# Replacements in a nanobody against ribosomal protein uL22

The target is large ribosomal subunit protein uL22 from Thermosynechococcus vestitus.

Target sequence: MVSTSSPTARACAKYVRMSPHKVRRVLDQLRGRTYRDALIMLRFMPYRACEPITKVLRSAAANATHNLGLDPATLVISQAYADQGPCLKRFRPRAQGRAYQIRKPTCHITIAVAPQNTADES

Starting nanobody, numbered sequentially: QWQLVESGGGLVQAGGSLRLSCTASGFSVSTSHMGWYRQTAGNEREWVAFILSSGTIQYADSVKGRFTISRDNAKNTVYLQMNSLKPEDTAVYYCATLGPGNDEELSWGQGTPVTVSS

This is the structural model for those sequences.
């Protein structure tokens, strides 16, 4: 069945200094949840990834309210994913005068929200 | 004033089961967000499961498929059914809430110890 989706709003945070695997573990738990429940879930989970995810989620909801006039109480998370970003290459001096390379993973976090379409016309 | 009291902990063999209870007083579990955490000596508390006032349930990956959270609103109690227990599940288990009072902080019970022997 092909359905026309309701309007969606999204936000993305790019170059988050965190591996996509750590972020995806949290995002996988949020997909399909209501906006309010997702905010509460992020308060229970003691993971570092929760802070940037919360910021992106709030931004997506703010975009839905501001741009589409949607009520936050009706929003569900329709997409939640992280793309691999570039590894940041850093060089640090050492005691022997030699620099060494440090590689730091990054990711791009995308969250989309849409109104809950659970009611029919009855 | 309100409280959380955990019970049901004890010693069990690997592969066994226990059911933990958390009884709330002073507020209703049906309108609150409730969770279970656990802690081993020298480590930070680990999230195990939660049940939100909406009925939304989620589990940590390490317990998914083995543990079940539920609530009984008439008894004002939240349960954690723990099946297929492993020695790695040995910890003190804590009930927690974002209930009434300070919604910005988790509030904890006193904990109930669980030991899983190999």
């Amino acid at each position: 069945m092909v359905s026309t989706s309701s309007p969606t709003a999204r936000a993305c945070a790019k170059y988050v200094r965190m591996s996509p695997h750590k972020v995806r573990r949290v995002l996988d738990q949020l997909r399909g949840r209501t906006y309010r429940d997702a905010l509460i879930m992020l308060r229970f989970m003691p993971y570092r990834a929760c802070e940037p995810i919360t910021k992106v989620l709030r931004s997506a909801a703010a975009n839905a309210t501001h741009n589409l006039g949607l009520d936050p109480a009706t929003l569900v998370i329709s997409q939640a994913y992280a793309d691999q970003g570039p590894c940041l290459k850093r060089f640090r001096p050492r005691a022997q005068g030699r620099a060494y390379q440090i590689r730091k993973p990054t990711c791009h976090i995308t969250i989309a929200v849409a109104p809950q379409n659970t009611a029919d016309e009855s | 004033q309100w409280q959380l009291v955990e019970s049901g902990g004890g010693l069990v063999q690997a592969g066994g089961s226990l059911r933990l209870s958390c009884t709330a007083s002073g507020f209703s579990v049906s309108t609150s967000h409730m969770g279970w955490y656990r802690q081993t000596a020298g480590n930070e508390r680990e999230w195990v499961a939660f049940i939100l006032s909406s009925g939304t349930i989620q589990y940590a990956d390490s317990v998914k498929g083995r543990f079940t959270i539920s609530r009984d609103n008439a008894k004002n109690t939240v349960y954690l059914q723990m099946n297929s227990l492993k020695p790695e599940d040995t910890a003190v288990y804590y009930c927690a809430t974002l209930g009434p009072g300070n919604d910005e902080e988790l509030s904890w019970g006193q904990g109930t110890p669980v030991t899983v022997s190999s």

Nothing here is measured: all structures and outcomes are computed predictions.

## F50->L/N102->E/D103->Q

In the starting binder, F50 in CDR2 rests against target M41 and F44. In CDR3, N102 has no lasting contact, and the D103 backbone hydrogen-bonds to target R43.

Together, the replacements seem to help predicted binding, and this design becomes the incumbent. L50 keeps the same partners, E102 forms a salt bridge with target R36 and a backbone hydrogen bond to R43, and Q103 only grazes R43. An acid plausibly suits these arginines, but no replacement can be credited alone.

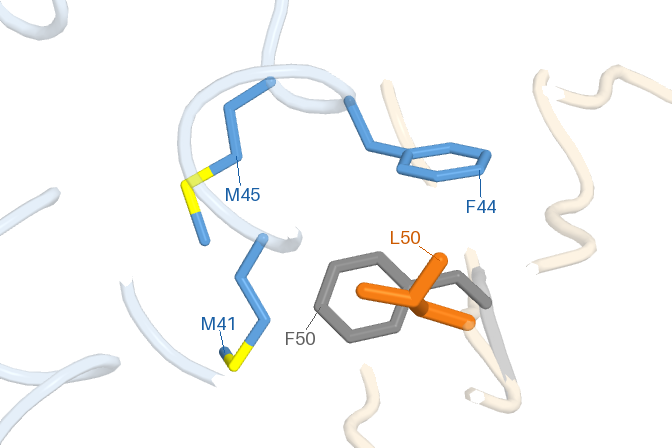
F50->L beside target M41, F44 and M45, with the old side chain gray, the new one orange and target residues blue. In every panel, a dashed line is a polar contact in that particular model; some don't hold up in repeat predictions, and the text doesn't count them.

## T56->N/L98->Y

T56 in CDR2 lies against target R33 and hydrogen-bonds to D37, while L98 in CDR3 covers target R43 and F44.

This pair is predicted to hurt binding, so the incumbent stays. Both new residues keep those contacts, and Y98 adds a hydrogen bond to the target R43 backbone. Elsewhere, some contacts form, but binder Y37, W47 and L52 lose packing on target P46, Q29 and I40, respectively. The bulkier tyrosine may shift the fit.

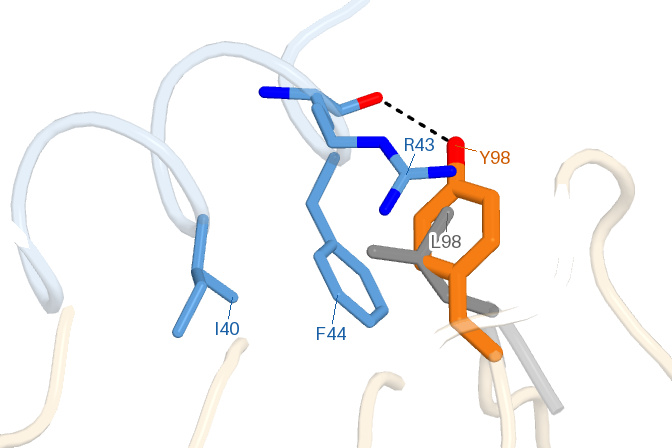
L98->Y with target I40, R43 and F44.

## L52->F/T56->R/Q103->D

L52 in CDR2 sits against target D37 and I40, binder T56 engages target R33 and D37, and binder Q103 skims target R43.

Where these replacements are made, modelled affinity slips, and they are dropped. F52 also reaches target M41, and R56 forms a salt bridge with target D37 but lies near the positive R33. Binder S54 loses its hydrogen bond to D37. Repulsion and crowding may outweigh the gains.

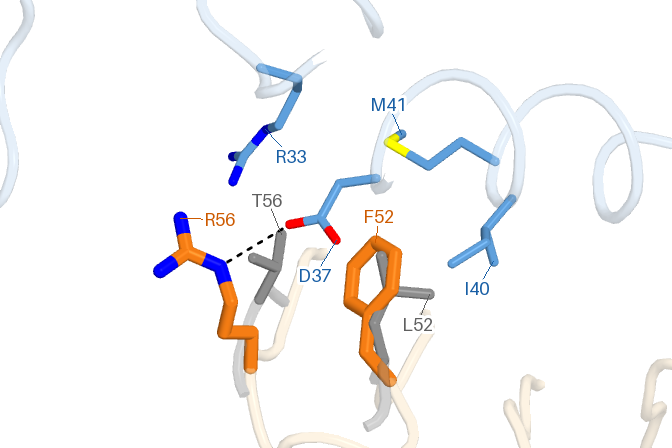
L52->F/T56->R with target R33, D37, I40 and M41.

## Q58->Y/L98->P

Q58 in CDR2 hydrogen-bonds to target R33 and leans on M41. Binder L98 contacts target R43 and F44.

The expectation is that this pair greatly weakens binding, and the incumbent stands. The binder cannot be placed reliably, so its new contacts are unknown. Proline could distort CDR3, or tyrosine could crowd the CDR2 side of the interface.

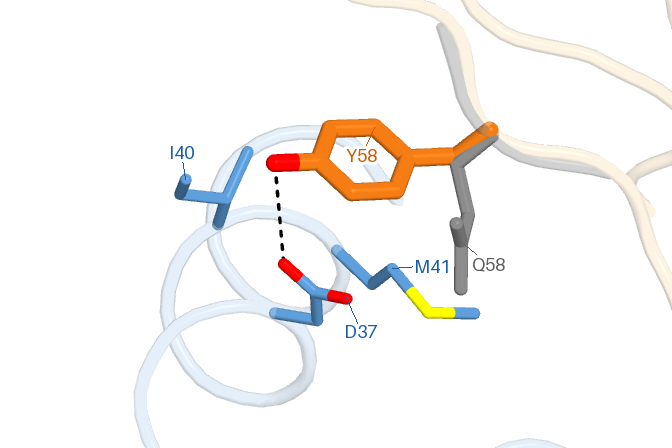
Q58->Y with target D37, I40 and M41, the old binder overlaid on the new pose.

## M34->I

M34 in CDR1 makes only glancing contact with target F44.

This replacement appears to help computed binding and joins the incumbent. I34 is just as marginal to the interface, so the contacts do not explain the gain. A branched side chain might support the neighbouring binding surface from within.

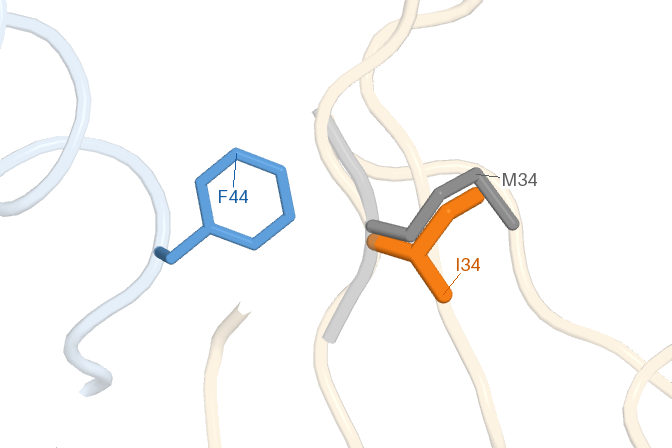
M34->I with target F44.

## L50->F/E102->P

Binder L50 nestles against target M41 and F44, while binder E102 pairs with target R36 and bonds to R43 through its backbone.

Taken together, these are predicted to hurt binding badly and are discarded. F50 trades target F44 for M45, P102 has no stable contact, and binder Q103 loses a backbone hydrogen bond it makes to target R43 in the incumbent. Proline, rigid and lacking an amide hydrogen, may disrupt the loop, though F50 could share the blame.

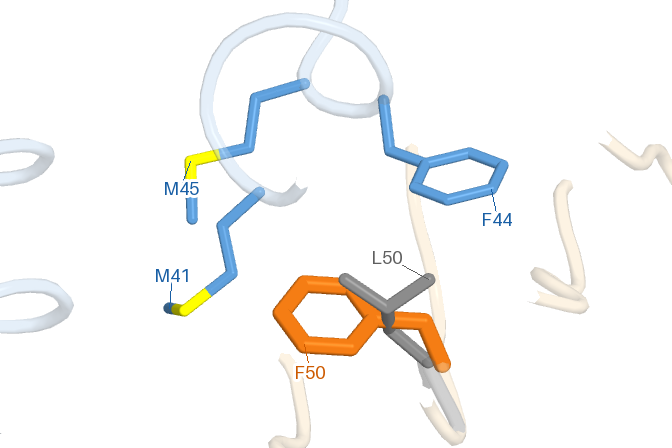
L50->F with target M41, F44 and M45.

## G101->Y

G101 in CDR3 has no persistent contact with the target.

With tyrosine here, predicted affinity is preserved, and the incumbent keeps glycine. Y101 finds no partner either, which suggests that it points away from the interface.

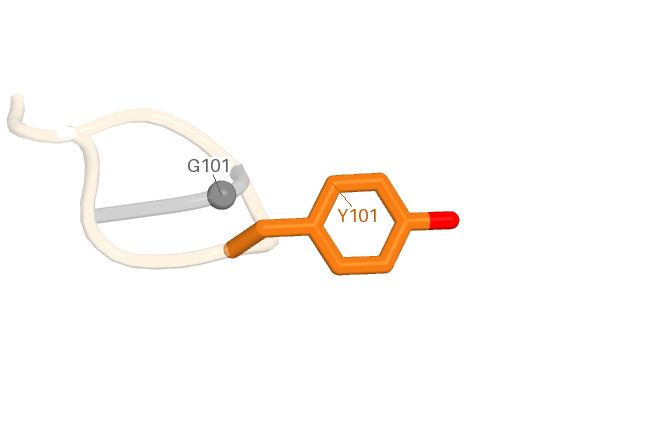
G101->Y, with no target residue near enough to draw.

## L50->F/T56->I/Q58->G

In the incumbent's CDR2, L50 contacts target M41 and F44, and T56 engages target R33 and D37. Binder Q58 hydrogen-bonds to target Q29 and R33 and rests on Q29 and M41.

The prediction is that this set weakens binding sharply, so it is not kept. F50 retains its partners, I56 touches target D37 but cannot hydrogen-bond through its side chain, and G58 loses contact. Binder Y59 gains a backbone bond to target Q29, but binder L52 and S54 release target D37, and binder Y37 loses packing on target F44. Those wider losses may explain the drop.

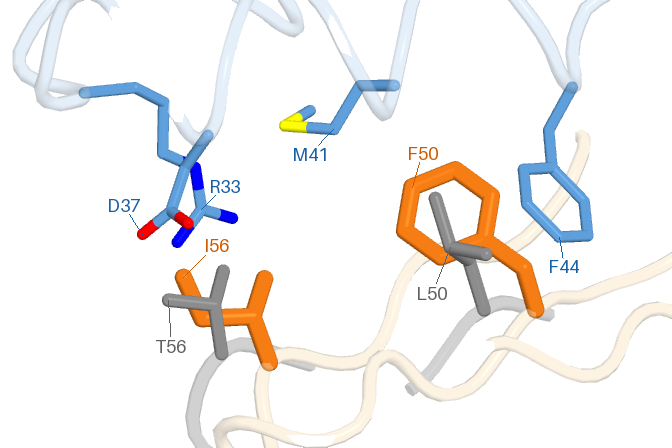
L50->F/T56->I with target R33, D37, M41 and F44.

## Y59->D/T97->E

Y59 in CDR2 brushes target Q29, and T97 in CDR3 brushes target F44.

These replacements seem to hurt modelled binding, and the incumbent remains. Neither acid finds a steady partner. Binder P100 and E102 gain contacts with target R36, while binder T56 and Q103 lose their hold on target R33 and R43, respectively. Unpaired charges may unsettle the loops.

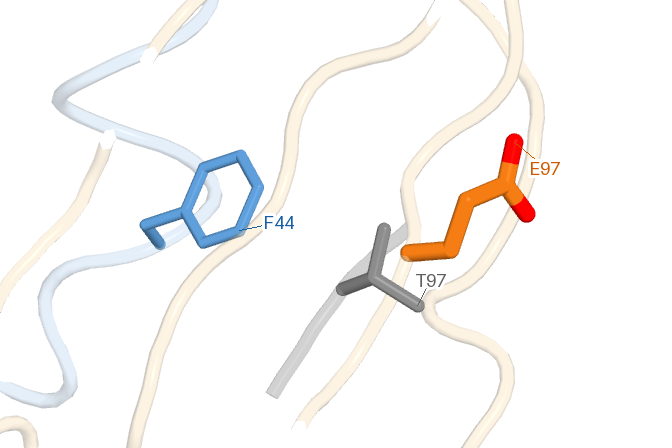
T97->E with target F44.

## E104->D

E104 in CDR3 only just reaches target R43.

The shorter acid makes no clear change to predicted binding and is not adopted. D104 touches R43 just as lightly, so side-chain length probably matters little here. Binder T56 loses its packing on target R33 without evident cost.

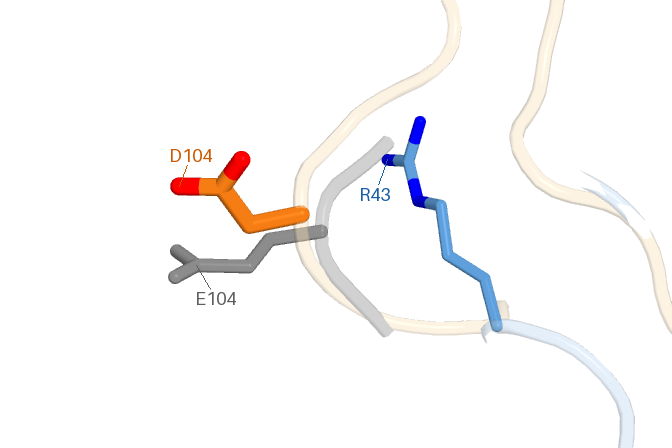
E104->D with target R43.

## E102->D

Binder E102 makes a salt bridge with target R36 and a backbone hydrogen bond to R43.

Where aspartate takes its place, computed affinity holds about level, and the incumbent is unchanged. D102 loses both interactions and merely grazes R43, while binder Y59 gains a backbone bond to target Q29. Either the salt bridge contributes little or the new bond compensates.

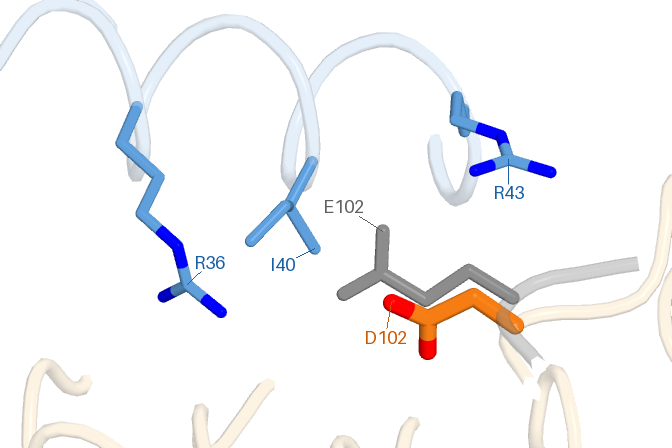
E102->D with target R36, I40 and R43.

## Q58->G/E104->D

Binder Q58 hydrogen-bonds to target Q29 and R33 and lies against Q29 and M41. Binder E104 skims target R43.

This pair is expected to strengthen binding greatly, and the design becomes the incumbent. G58 and D104 touch those partners only lightly, while the binder Y59 backbone gains a hydrogen bond to target Q29.

Since E104->D alone changes little, glycine is the likelier cause, perhaps letting the CDR2 backbone settle against the target. The same glycine fares poorly alongside L50->F/T56->I, so any benefit appears to depend on its neighbours.

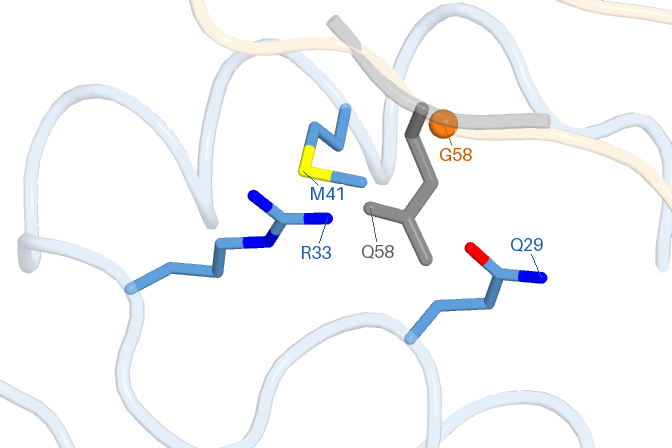
Q58->G with target Q29, R33 and M41.

## L98->P/E102->P

In CDR3, L98 covers target R43 and F44, and E102 engages target R36 and R43.

The prolines seem to hurt predicted binding severely and are dropped. P98 keeps only target F44, and P102 has no lasting contact. Binder G99 picks up a backbone bond to target R43, but binder T56 and I57 release target R33, and binder W47 leaves target P46. A stiffened CDR3 may tilt the whole interface.

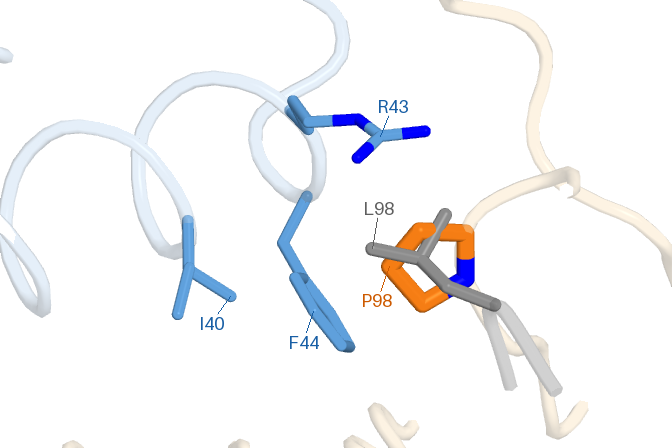
L98->P with target I40, R43 and F44.

## L52->D/I57->W/G58->M

In CDR2, L52 rests on target D37 and I40, the I57 backbone hydrogen-bonds to target R33, and G58 grazes target Q29, R33 and M41.

This combination does great harm to modelled binding, so the incumbent stays. No trustworthy arrangement of the complex emerges. D52 might repel target D37, and the larger residues at binder positions 57 and 58 might block a close approach.

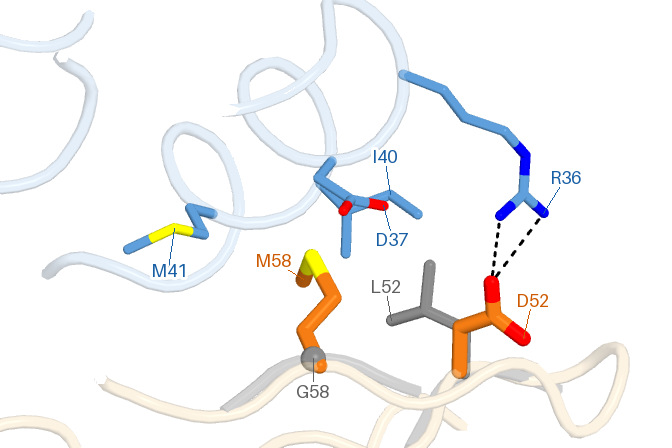
L52->D/G58->M with target R36, D37, I40 and M41, the old binder overlaid on the new pose.

## H33->V/L52->V/T56->Q

H33 in CDR1 contacts target I40 and F44, and binder L52 contacts target D37 and I40. Binder T56 lies against target R33 and D37, hydrogen-bonding to the latter.

With these replacements, predicted affinity is roughly preserved, and the incumbent is retained. Both valines keep the old partners, while Q56 makes only faint contact. Binder W47 and A96 now meet target F44 as binder L98 leaves it. This repacking may offset the lost hydrogen bond.

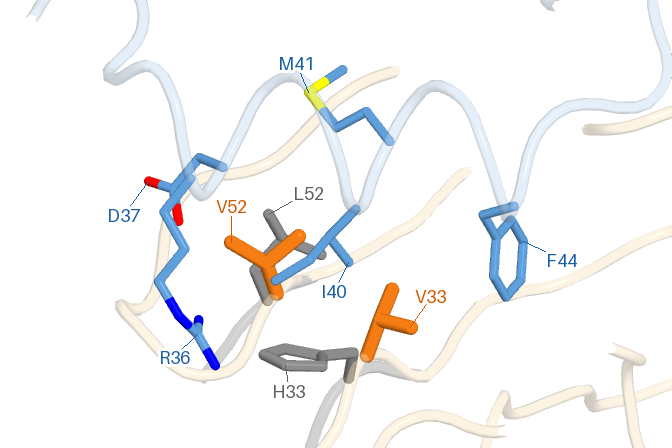
H33->V/L52->V with target R36, D37, I40, M41 and F44.

## Y59->Q

Binder Y59 hydrogen-bonds through its backbone to target Q29.

The expectation is that glutamine leaves binding about unchanged, and it is not carried forward. Q59 keeps the bond, which evidently needs no aromatic ring. Elsewhere, binder L52 gains contact with target M41, and binder E102 loses its backbone bond to target R43.

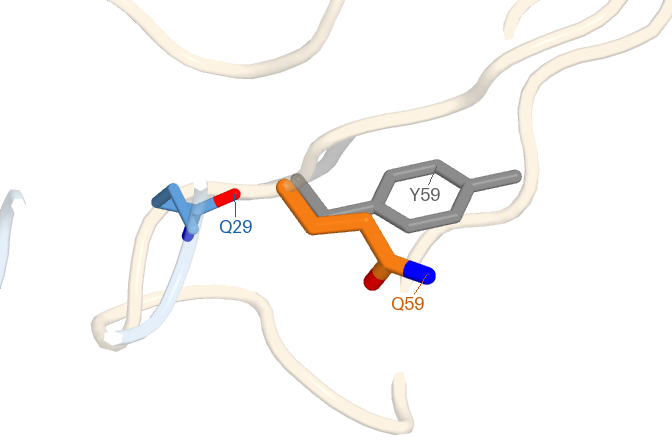
Y59->Q with target Q29.

## M34->I/F50->L/Q58->G/N102->E/D103->Q/E104->D

The best design overall is the incumbent established by Q58->G/E104->D. Its predicted binding is far better than that of the starting nanobody, and its interface is modelled with confidence.

Final sequence: QWQLVESGGGLVQAGGSLRLSCTASGFSVSTSHIGWYRQTAGNEREWVALILSSGTIGYADSVKGRFTISRDNAKNTVYLQMNSLKPEDTAVYYCATLGPGEQDELSWGQGTPVTVSS

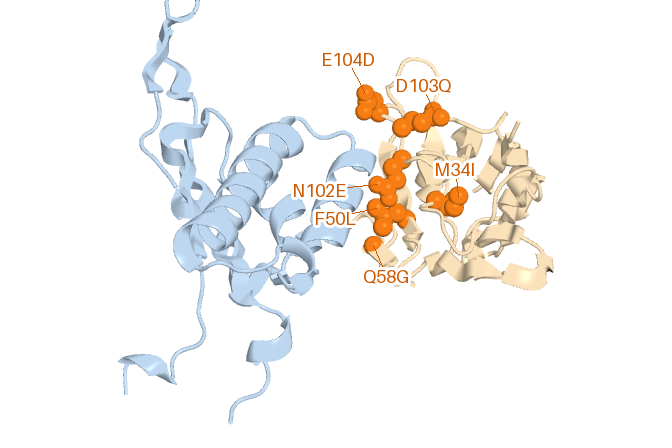
The final complex, with the target pale blue, the binder pale orange and side chains that differ from the start as orange spheres.

## What the predictions favor

The predictions favor covering target I40, M41, F44, M45 and P46 with aromatic and aliphatic side chains, here binder H33, Y37, W47, L50, L52, L98 and L106. Leucine serves well at binder positions 50, 52 and 98, valines at 33 and 52 are tolerated in the combination tried, and isoleucine is preferred to methionine at 34.

Around that patch, they favor small hydroxyl residues at binder 54 and 56 facing target D37, and backbone hydrogen bonds from binder 57 and 59 to target R33 and Q29. Glycine suits position 58 when binder L50 and T56 are present. The CDR3 backbone at 102 and 103 holds target R43, and either acid serves at binder 102, near target R36.

The replacements to avoid are proline at binder 98 or 102, aromatics at 50, 52, 57, 58 or 98, arginine or isoleucine at 56, and acids at 52, 59 or 97. Each appears only in combination with others, so its individual cost remains uncertain.